Minibinder design against the protein farnesyltransferase alpha subunit

The target was protein farnesyltransferase/geranylgeranyltransferase type-1 subunit alpha from Neoptera.

Target sequence: MNTQKNYQVWHHRRVVVEWLNDPEDELNITAEVLEIDAKNYHAWQHRQWVVHTFGLFENELDYVTKLLNEDVRNNSAWNQRYFVLSNISNFTANLIEKEIVYTISKIISVTKNESSWNYLRGLLLHSEHGLNHPITIKFCEELYDSGHRSPYLLAFLVDHAEEMIEKGDINKIKFLNLSLKLCKELGEEHDTIRQEYWKYLAKRIKESAQE

Starting binder sequence: MRFLRQFLDPDKTEEESDLLFDRYGSEIIFNTGQLIEDFLDGVDPDDPEDRELERRFYRFLESFRRWRRRRR

Predicted complex (target, then binder):
Amino acid sequence: MNTQKNYQVWHHRRVVVEWLNDPEDELNITAEVLEIDAKNYHAWQHRQWVVHTFGLFENELDYVTKLLNEDVRNNSAWNQRYFVLSNISNFTANLIEKEIVYTISKIISVTKNESSWNYLRGLLLHSEHGLNHPITIKFCEELYDSGHRSPYLLAFLVDHAEEMIEKGDINKIKFLNLSLKLCKELGEEHDTIRQEYWKYLAKRIKESAQE
Amino acid sequence: MRFLRQFLDPDKTEEESDLLFDRYGSEIIFNTGQLIEDFLDGVDPDDPEDRELERRFYRFLESFRRWRRRRR
């Protein structure tokens, strides 16, 4: 089967690289495969293994940035960006802020790009502020006030509102009302494919508030 | 997909879910769209077993959102 053959080919390469202790060609070979099929799971898995095993992180961020400049919708490149940063840094507040600004610039260029919004959420997992990070919230509020209604912005604002409710913010009633309003807007207009999920989440948010 | 199956096991405890989320949380965040697409490609909405699997998938998403909120 093609999946088994692809696994066996990449496994053989790994064995040879381990035996020779020589990764010289592997970044070029994976890059060539990824140029043809940007989502090739086996090529990314092998590339990550090589970069991690041989400590080749410095040039990998440049490679990822190049890929994102070529196609900001390349989710595998966003995932690889996180992989690199998580291995060479401790996610200091300064790094998180710089990455938020970078990510926001990419969101502005393509506002309906789920990958950029997901990367933003991943960064904020390491922030003491979480989804309440001042730069992020200011950006989201300005984007919303400008009339922007992408499902990714609205979903982020629902997540933010839920975090404020859970935290016990003094304005939790405001955030409850906002979250329910946005779930309704998402399910009825802006993300109708997932309408049943937004109804489910709204029900769960109401139930949690009555506790 | 094999990765997702760990999270959809009906016998898994909340503690076991939290351990999996601790290990794989960033991977879930970065691949949410692909996970949803792979899941939807694998289910028949007219099959009762697949409707139950869909409910488990929604619980997985909700559990992940709760885990994310708790880890601050």

Every structure described here, and every gain, loss or lack of change, was computed rather than measured.

The first candidate made the substitutions Y58M+L61G in the starting binder, the initial reference. Tyr58 and Leu61, on the binder's third helix, both rested on target Tyr197. Against the target, the pair made for a worse predicted binder. No reliable pose emerged. Losing an aromatic ring and a leucine side chain probably uncovered Tyr197, and glycine may also have loosened the helix.

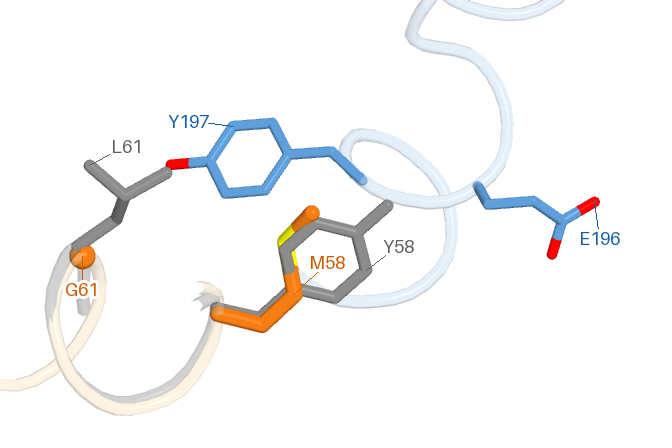
Y58M+L61G is overlaid on the reference pose beside target Glu196 and Tyr197, with old side chains gray, new ones orange and target residues blue. Only one of the repeated predictions is pictured each time, with dashes for its possible hydrogen bonds; the description keeps to bonds found in a majority of the models.

I29M+Y58F changed binder Ile29, which lay on the second helix against target Arg121 and Gly122, and binder Tyr58, next to target Tyr197. Relative to the reference, it did not appreciably alter the predicted association, and was not kept. Met29 touched target Gly122 and Leu125 and made a backbone hydrogen bond to Asn118, while Phe58 covered target Glu196, Tyr197 and Tyr200. Binder Gly33 gained a backbone hydrogen bond to target Arg194, but binder Arg69 lost its salt bridge to target Glu162, perhaps cancelling the gains.

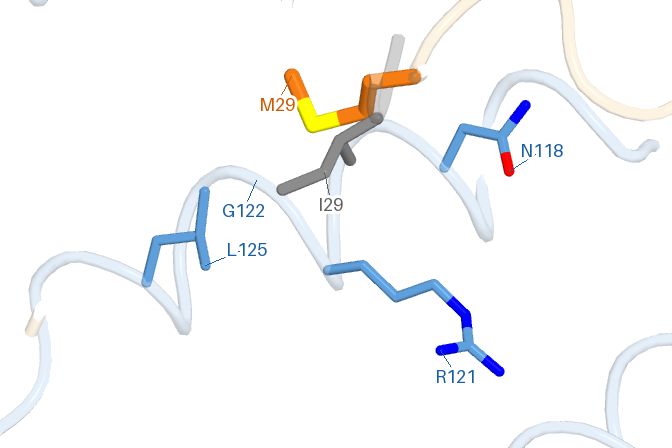
I29M is shown with target Asn118, Arg121, Gly122 and Leu125.

F30M+R65Y involved both helices. Binder Phe30 sat among target Tyr82, Asn118 and Tyr119, with a backbone hydrogen bond to Asn75. Binder Arg65 formed salt bridges with target Asp159 and Glu162 and touched Leu201. The computed outcome was a less stable complex. The binder could not be placed with confidence, but tyrosine could not have supplied the charge for those bridges, and methionine may have suited the aromatic site less well.

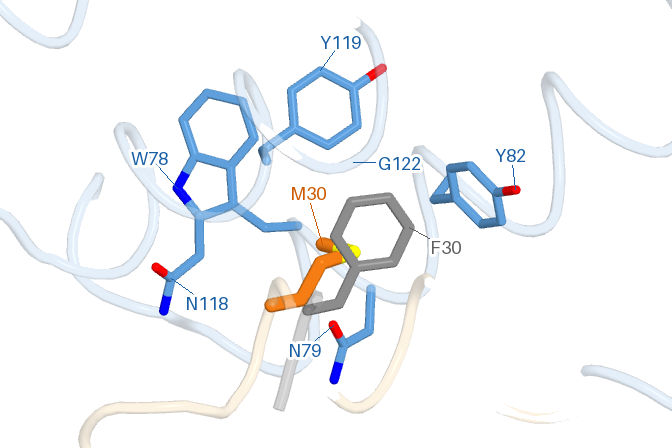
F30M is shown among target Trp78, Asn79, Tyr82, Asn118 and Tyr119.

L61A shortened only binder Leu61, the leucine lying on target Tyr197. It made for a worse binder in the prediction. Although the pose was uncertain, this single substitution showed that the leucine mattered. Alanine favors helices, so lost hydrophobic contact was a likelier cause than a disturbed backbone.

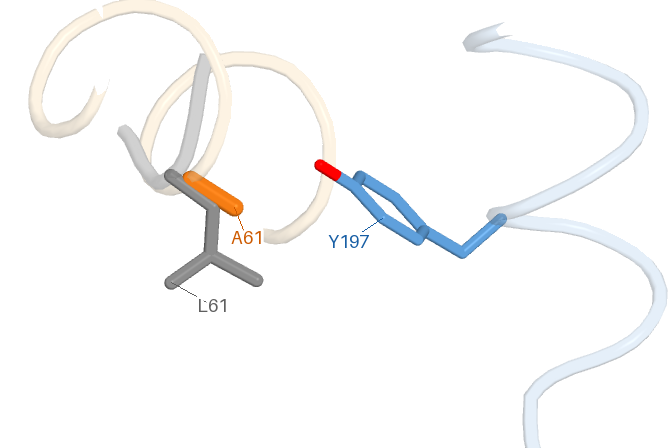
L61A is shown beside target Tyr197.

I36L+R72A replaced binder Ile36, on the second helix against target Arg194, and the binder's terminal Arg72, which touched target Gly130 and paired with Glu163. Relative to the reference, it weakened the modelled association. No dependable structure resulted, so the cost could have come from the missing charge, the differently branched side chain at 36, or both.

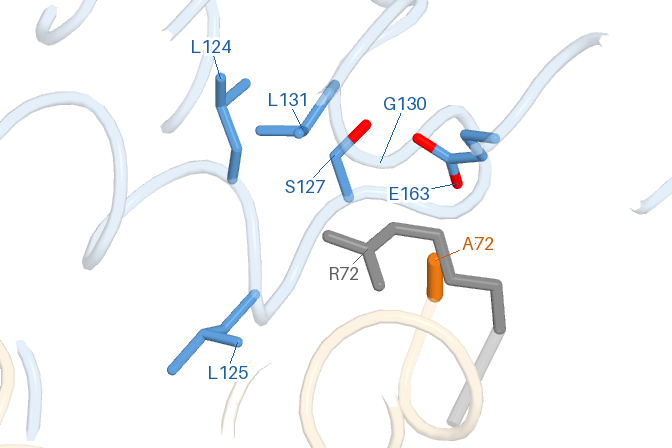
R72A is shown near target Leu125, Gly130, Leu131 and Glu163.

F30W+L61Y+E62Y introduced three large aromatics. Binder Phe30 had occupied the site around target Tyr82 and Tyr119, and binder Leu61 had met target Tyr197. Binder Glu62 had a hydrogen bond to target Tyr200 and a salt bridge to Arg204. The predicted effect was to destabilize the complex. The new contacts could not be established, but the bigger rings may have crowded their sites, and Arg204 was deprived of an acidic partner.

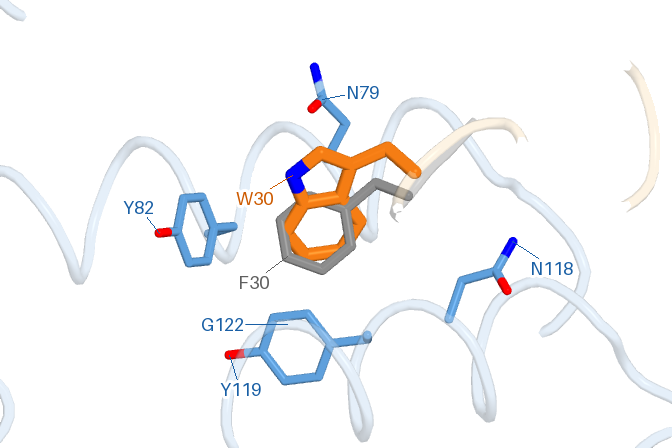
F30W is shown with target Asn79, Tyr82, Asn118 and Tyr119.

E37D+Y58F shortened binder Glu37, a second-helix residue with no steady target contact, and removed the hydroxyl from binder Tyr58, beside target Tyr197. Against the target, this made for a better predicted binder, which became the reference. Asp37 formed a salt bridge with target Arg194, and Phe58 again spread over target Glu196, Tyr197 and Tyr200, although binder Arg69 lost its bridge to target Glu162. Since Y58F had also appeared in a neutral pair, the new bridge was a plausible source of the gain, but neither substitution was tested alone.

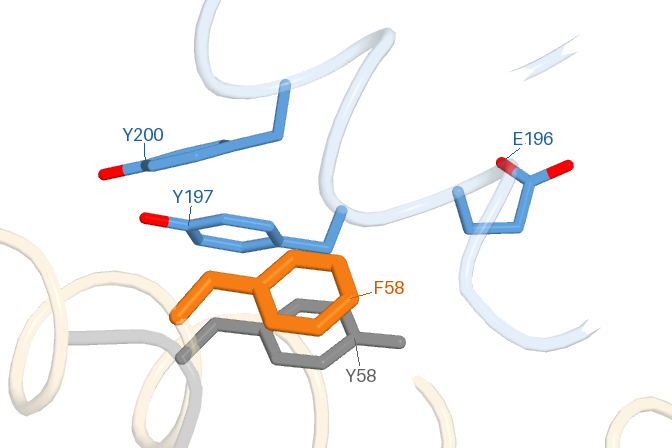
Y58F is shown against target Glu196, Tyr197 and Tyr200.

I29K+E54Y altered binder Ile29, now touching target Arg121, Gly122 and Leu125, and binder Glu54, which grazed target Glu196 from the third helix. The predicted association was weaker than that of the reference. The pose was unresolved. A lysine near target Arg121 might have been repelled, though the tyrosine could also have contributed.

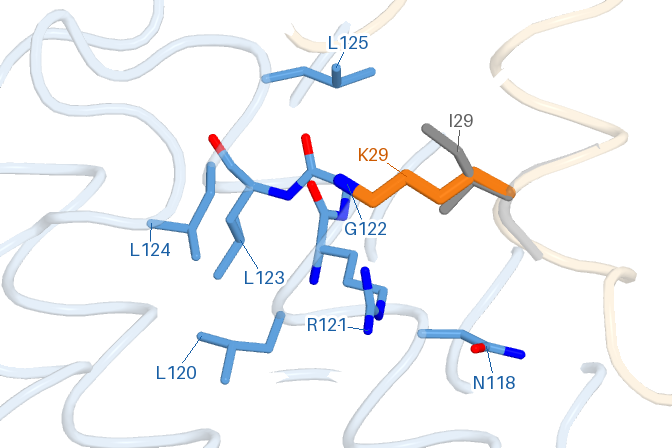
I29K is overlaid on the reference pose near target Asn118, Arg121, Gly122 and Leu125.

R5P+E62D changed binder Arg5, on the first helix and without a lasting target contact, and binder Glu62, the partner of target Tyr200 and Arg204. The computed outcome was a more stable complex, and both substitutions were carried forward. Pro5 made no steady contact either. Asp62 kept the salt bridge and touched Tyr200 without the hydrogen bond, though it came near the like charge of target Glu162. Binder Arg69 regained its bridge to that glutamate, while binder Arg72 left target Gly130. The shorter acid may have let the neighboring charges settle better, but an effect of proline on the binder's fold could not be excluded.

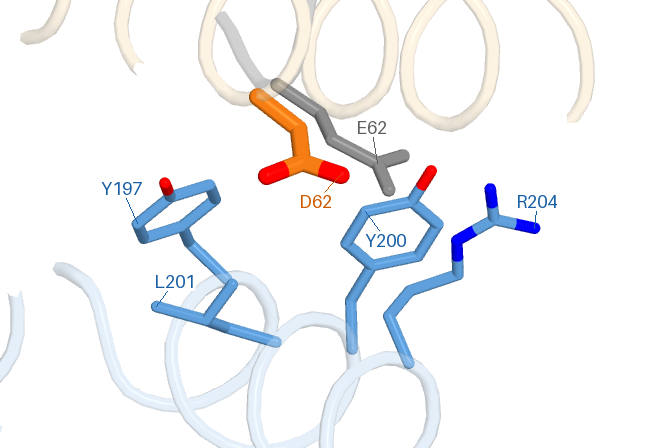
E62D is shown with target Tyr197, Tyr200, Leu201 and Arg204.

I36T+E54Q replaced binder Ile36, against target Arg194, and binder Glu54, at the edge of target Glu196. The pair made for a better binder in the prediction and entered the reference. Thr36 and Gln54 kept the same neighbors, so the contacts did not explain the gain. Removing a negative charge near Glu196 may have helped, as may setting a small polar residue beside the arginine.

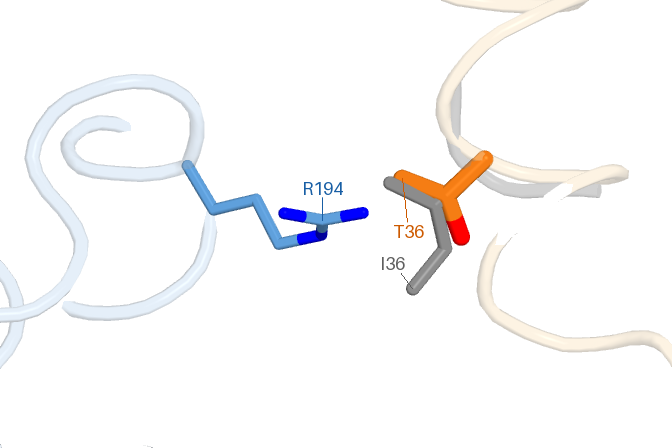
I36T is shown beside target Arg194.

G33W+R69K changed binder Gly33, on the second helix with a backbone hydrogen bond to target Glu114, and binder Arg69, on the third, which bridged to target Glu162 and Glu166 and touched Glu163. Relative to the reference, it weakened the predicted association. Trp33 reached target Glu114, Pro151, Tyr152, Ala155 and Arg194, while Lys69 kept both bridges but packed only against Glu166. The added contacts were not enough: the indole may have fitted awkwardly, or lysine may have covered the acidic patch less well.

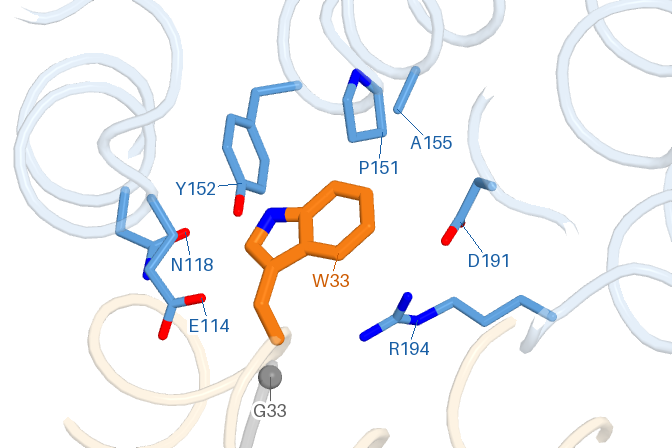
G33W is shown among target Glu114, Pro151, Tyr152, Ala155 and Arg194.

D62H+R66G+R68N replaced three charged residues on the third helix. Binder Asp62 paired with target Arg204, and binder Arg66 lay near that same arginine. Binder Arg68 bridged to target Asp159, touched Leu125 and sat close to Arg121. The predicted outcome was a greatly destabilized complex. No trustworthy pose was found. Giving up two salt bridges while putting glycine into the helix was a likely explanation, though no single substitution could be blamed.

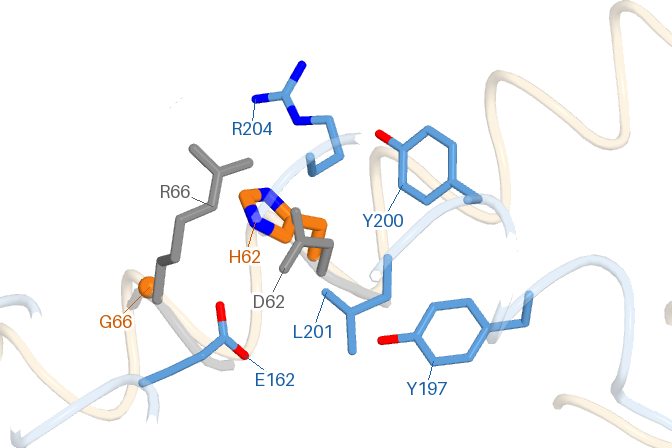
D62H+R66G is shown near target Glu162, Tyr200, Leu201 and Arg204.

F30I+R59M exchanged binder Phe30, then against target Asn79, Tyr82 and Tyr119, and binder Arg59, which brushed target Tyr200 from the third helix. It made for a far worse predicted binder. Ile30 retained the same partners, and Met59 had no steady contact. Binder Ser26 gained contacts with target Tyr82 and Gly122, but binder Ile29 lost its backbone hydrogen bond to target Asn118, and binder Phe58 left target Tyr200. This suggested a shifted binder, possibly because a branched side chain could not fill the space of a flat ring.

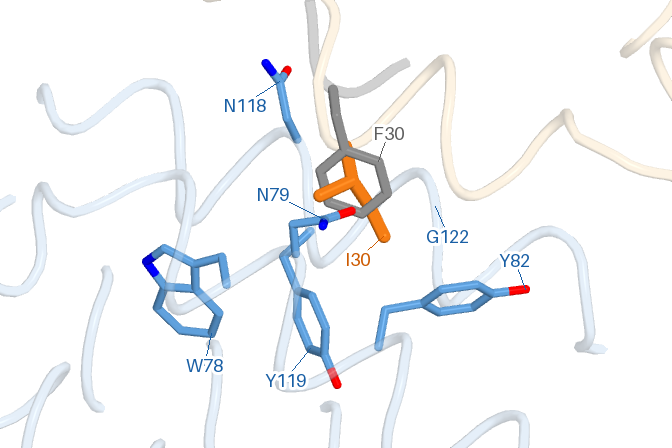
F30I is shown among target Trp78, Asn79, Tyr82 and Tyr119.

I29D+T36I put an acid in place of binder Ile29, which touched target Asn118, Gly122 and Leu125, and returned binder Thr36, on target Arg194, to isoleucine. Relative to the reference, it sharply weakened the modelled association. Asp29 kept the backbone hydrogen bond to Asn118 and met target Arg121 and Gly122, but no longer Leu125. Ile36 still touched Arg194, and binder Arg68 lost its bridge to target Asp159. Partly burying a carboxylate was probably costly, and the reversion may have added to the loss.

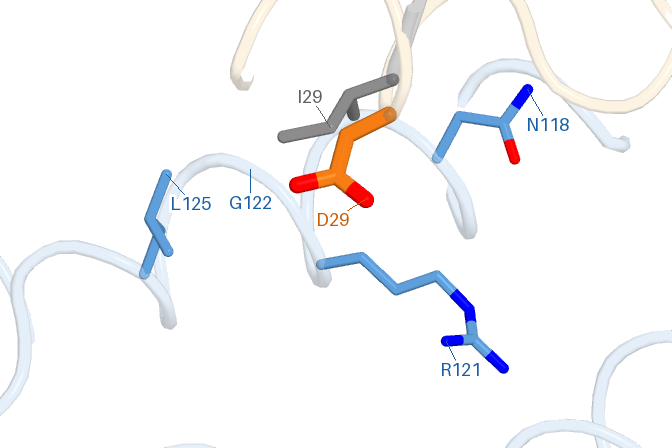
I29D is shown with target Asn118, Arg121, Gly122 and Leu125.

R68M changed only binder Arg68, which paired with target Asp159 and lay on Leu125, close to the positive charge of Arg121. It was predicted to stabilize the complex and was kept. Met68 held on to Leu125, and binder Ser26 gained contact with target Tyr82. Relieving repulsion while keeping a hydrophobic contact was apparently worth more than the salt bridge.

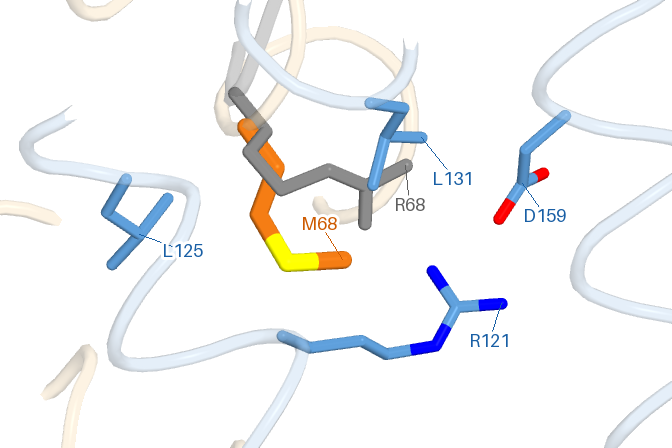
R68M is shown with target Arg121, Leu125, Leu131 and Asp159.

G33N+L40Y+R65K altered binder Gly33, whose backbone bonded to target Glu114 and Arg194, and binder Leu40, which skimmed target Ile193 and Arg194 from the second helix. It also replaced binder Arg65, the partner of target Asp159, Glu162 and Leu201. Together these made for a much worse predicted binder. Asn33 added hydrogen bonds and Tyr40 stayed peripheral. Lys65 kept both bridges but lost Leu201, and binder Arg69 parted from Glu162. Lysine may have supported the charge network less well than arginine, or position 33 may have had little room for a side chain.

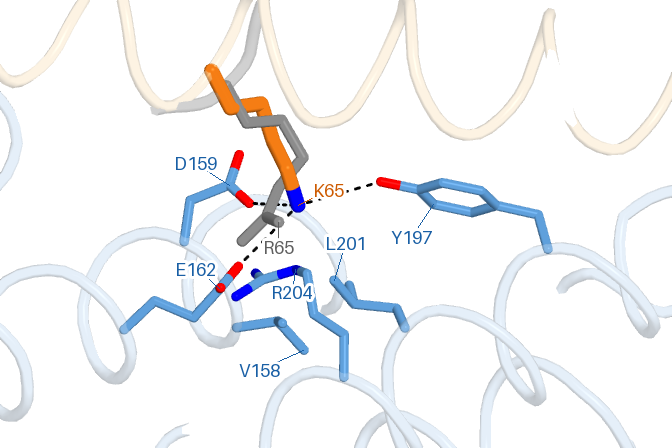
R65K is shown with target Asp159, Glu162, Leu201 and Arg204.

K12V+I29M+R55E changed binder Lys12, a loop residue with no steady target contact, binder Ile29, against target Asn118 and Leu125, and binder Arg55, which just reached target Tyr200 from the third helix. Relative to the reference, it strengthened the predicted association and was adopted. Val12 made no steady contact. Met29 lay on target Tyr82 and Gly122, keeping the backbone hydrogen bond to Asn118, and Glu55 settled against Tyr200. Binder Arg69 gained a bridge to target Asp159, while binder Ser26 left Tyr82. Better packing at 29 and 55 may have contributed, but I29M had earlier been part of a neutral pair, and the credit could not be divided.

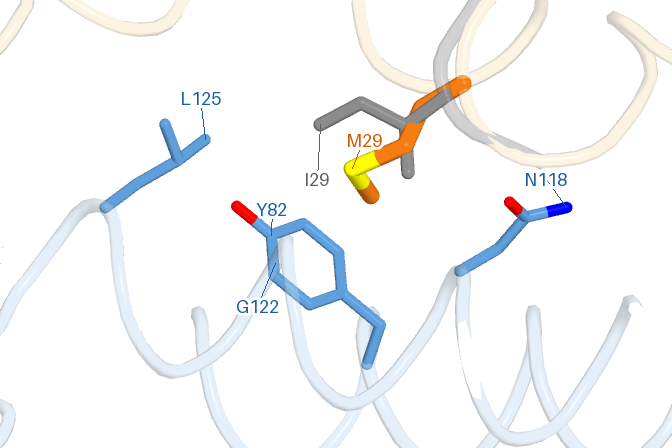
I29M is shown with target Tyr82, Asn118, Gly122 and Leu125.

That candidate was the best overall, predicted to be far better than the start and modelled with a confident interface. It carried R5P+K12V+I29M+I36T+E37D+E54Q+R55E+Y58F+E62D+R68M.

Final binder sequence: MRFLPQFLDPDVTEEESDLLFDRYGSEIMFNTGQLTDDFLDGVDPDDPEDRELQERFFRFLDSFRRWMRRRR

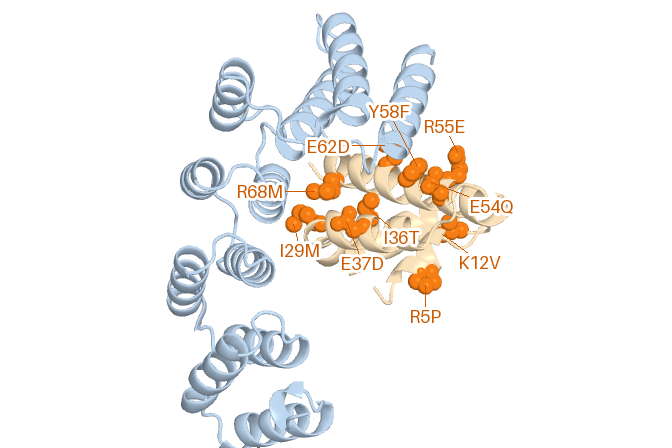
The whole final complex is shown with the target pale blue, the binder pale orange and the side chains that differ from the start as orange spheres.

The predictions favored an interface carried by the binder's second and third helices. On the second, they favored Phe30 among target Trp78, Asn79, Tyr82, Asn118 and Tyr119, with an uncharged methionine or isoleucine at 29. Binder Gly33 made a backbone contact with target Glu114, and binder Thr36 and Asp37 offered target Arg194 a small polar neighbor and a short acid.

On the third helix, they favored hydrophobic Phe58 and Leu61 over target Tyr197, Glu55 against target Tyr200, and an acid at 62 for target Arg204. Arginines at 65 and 69 served the target's acidic patch of Asp159, Glu162 and Glu166, whereas position 68 did better as a neutral methionine on target Leu125.

The predictions disfavored shrinking binder Leu61 and, less certainly because these substitutions came in groups, replacing Phe30, charging position 29, enlarging Gly33, trading Arg65 or Arg69 for lysine, and putting glycine into the third helix.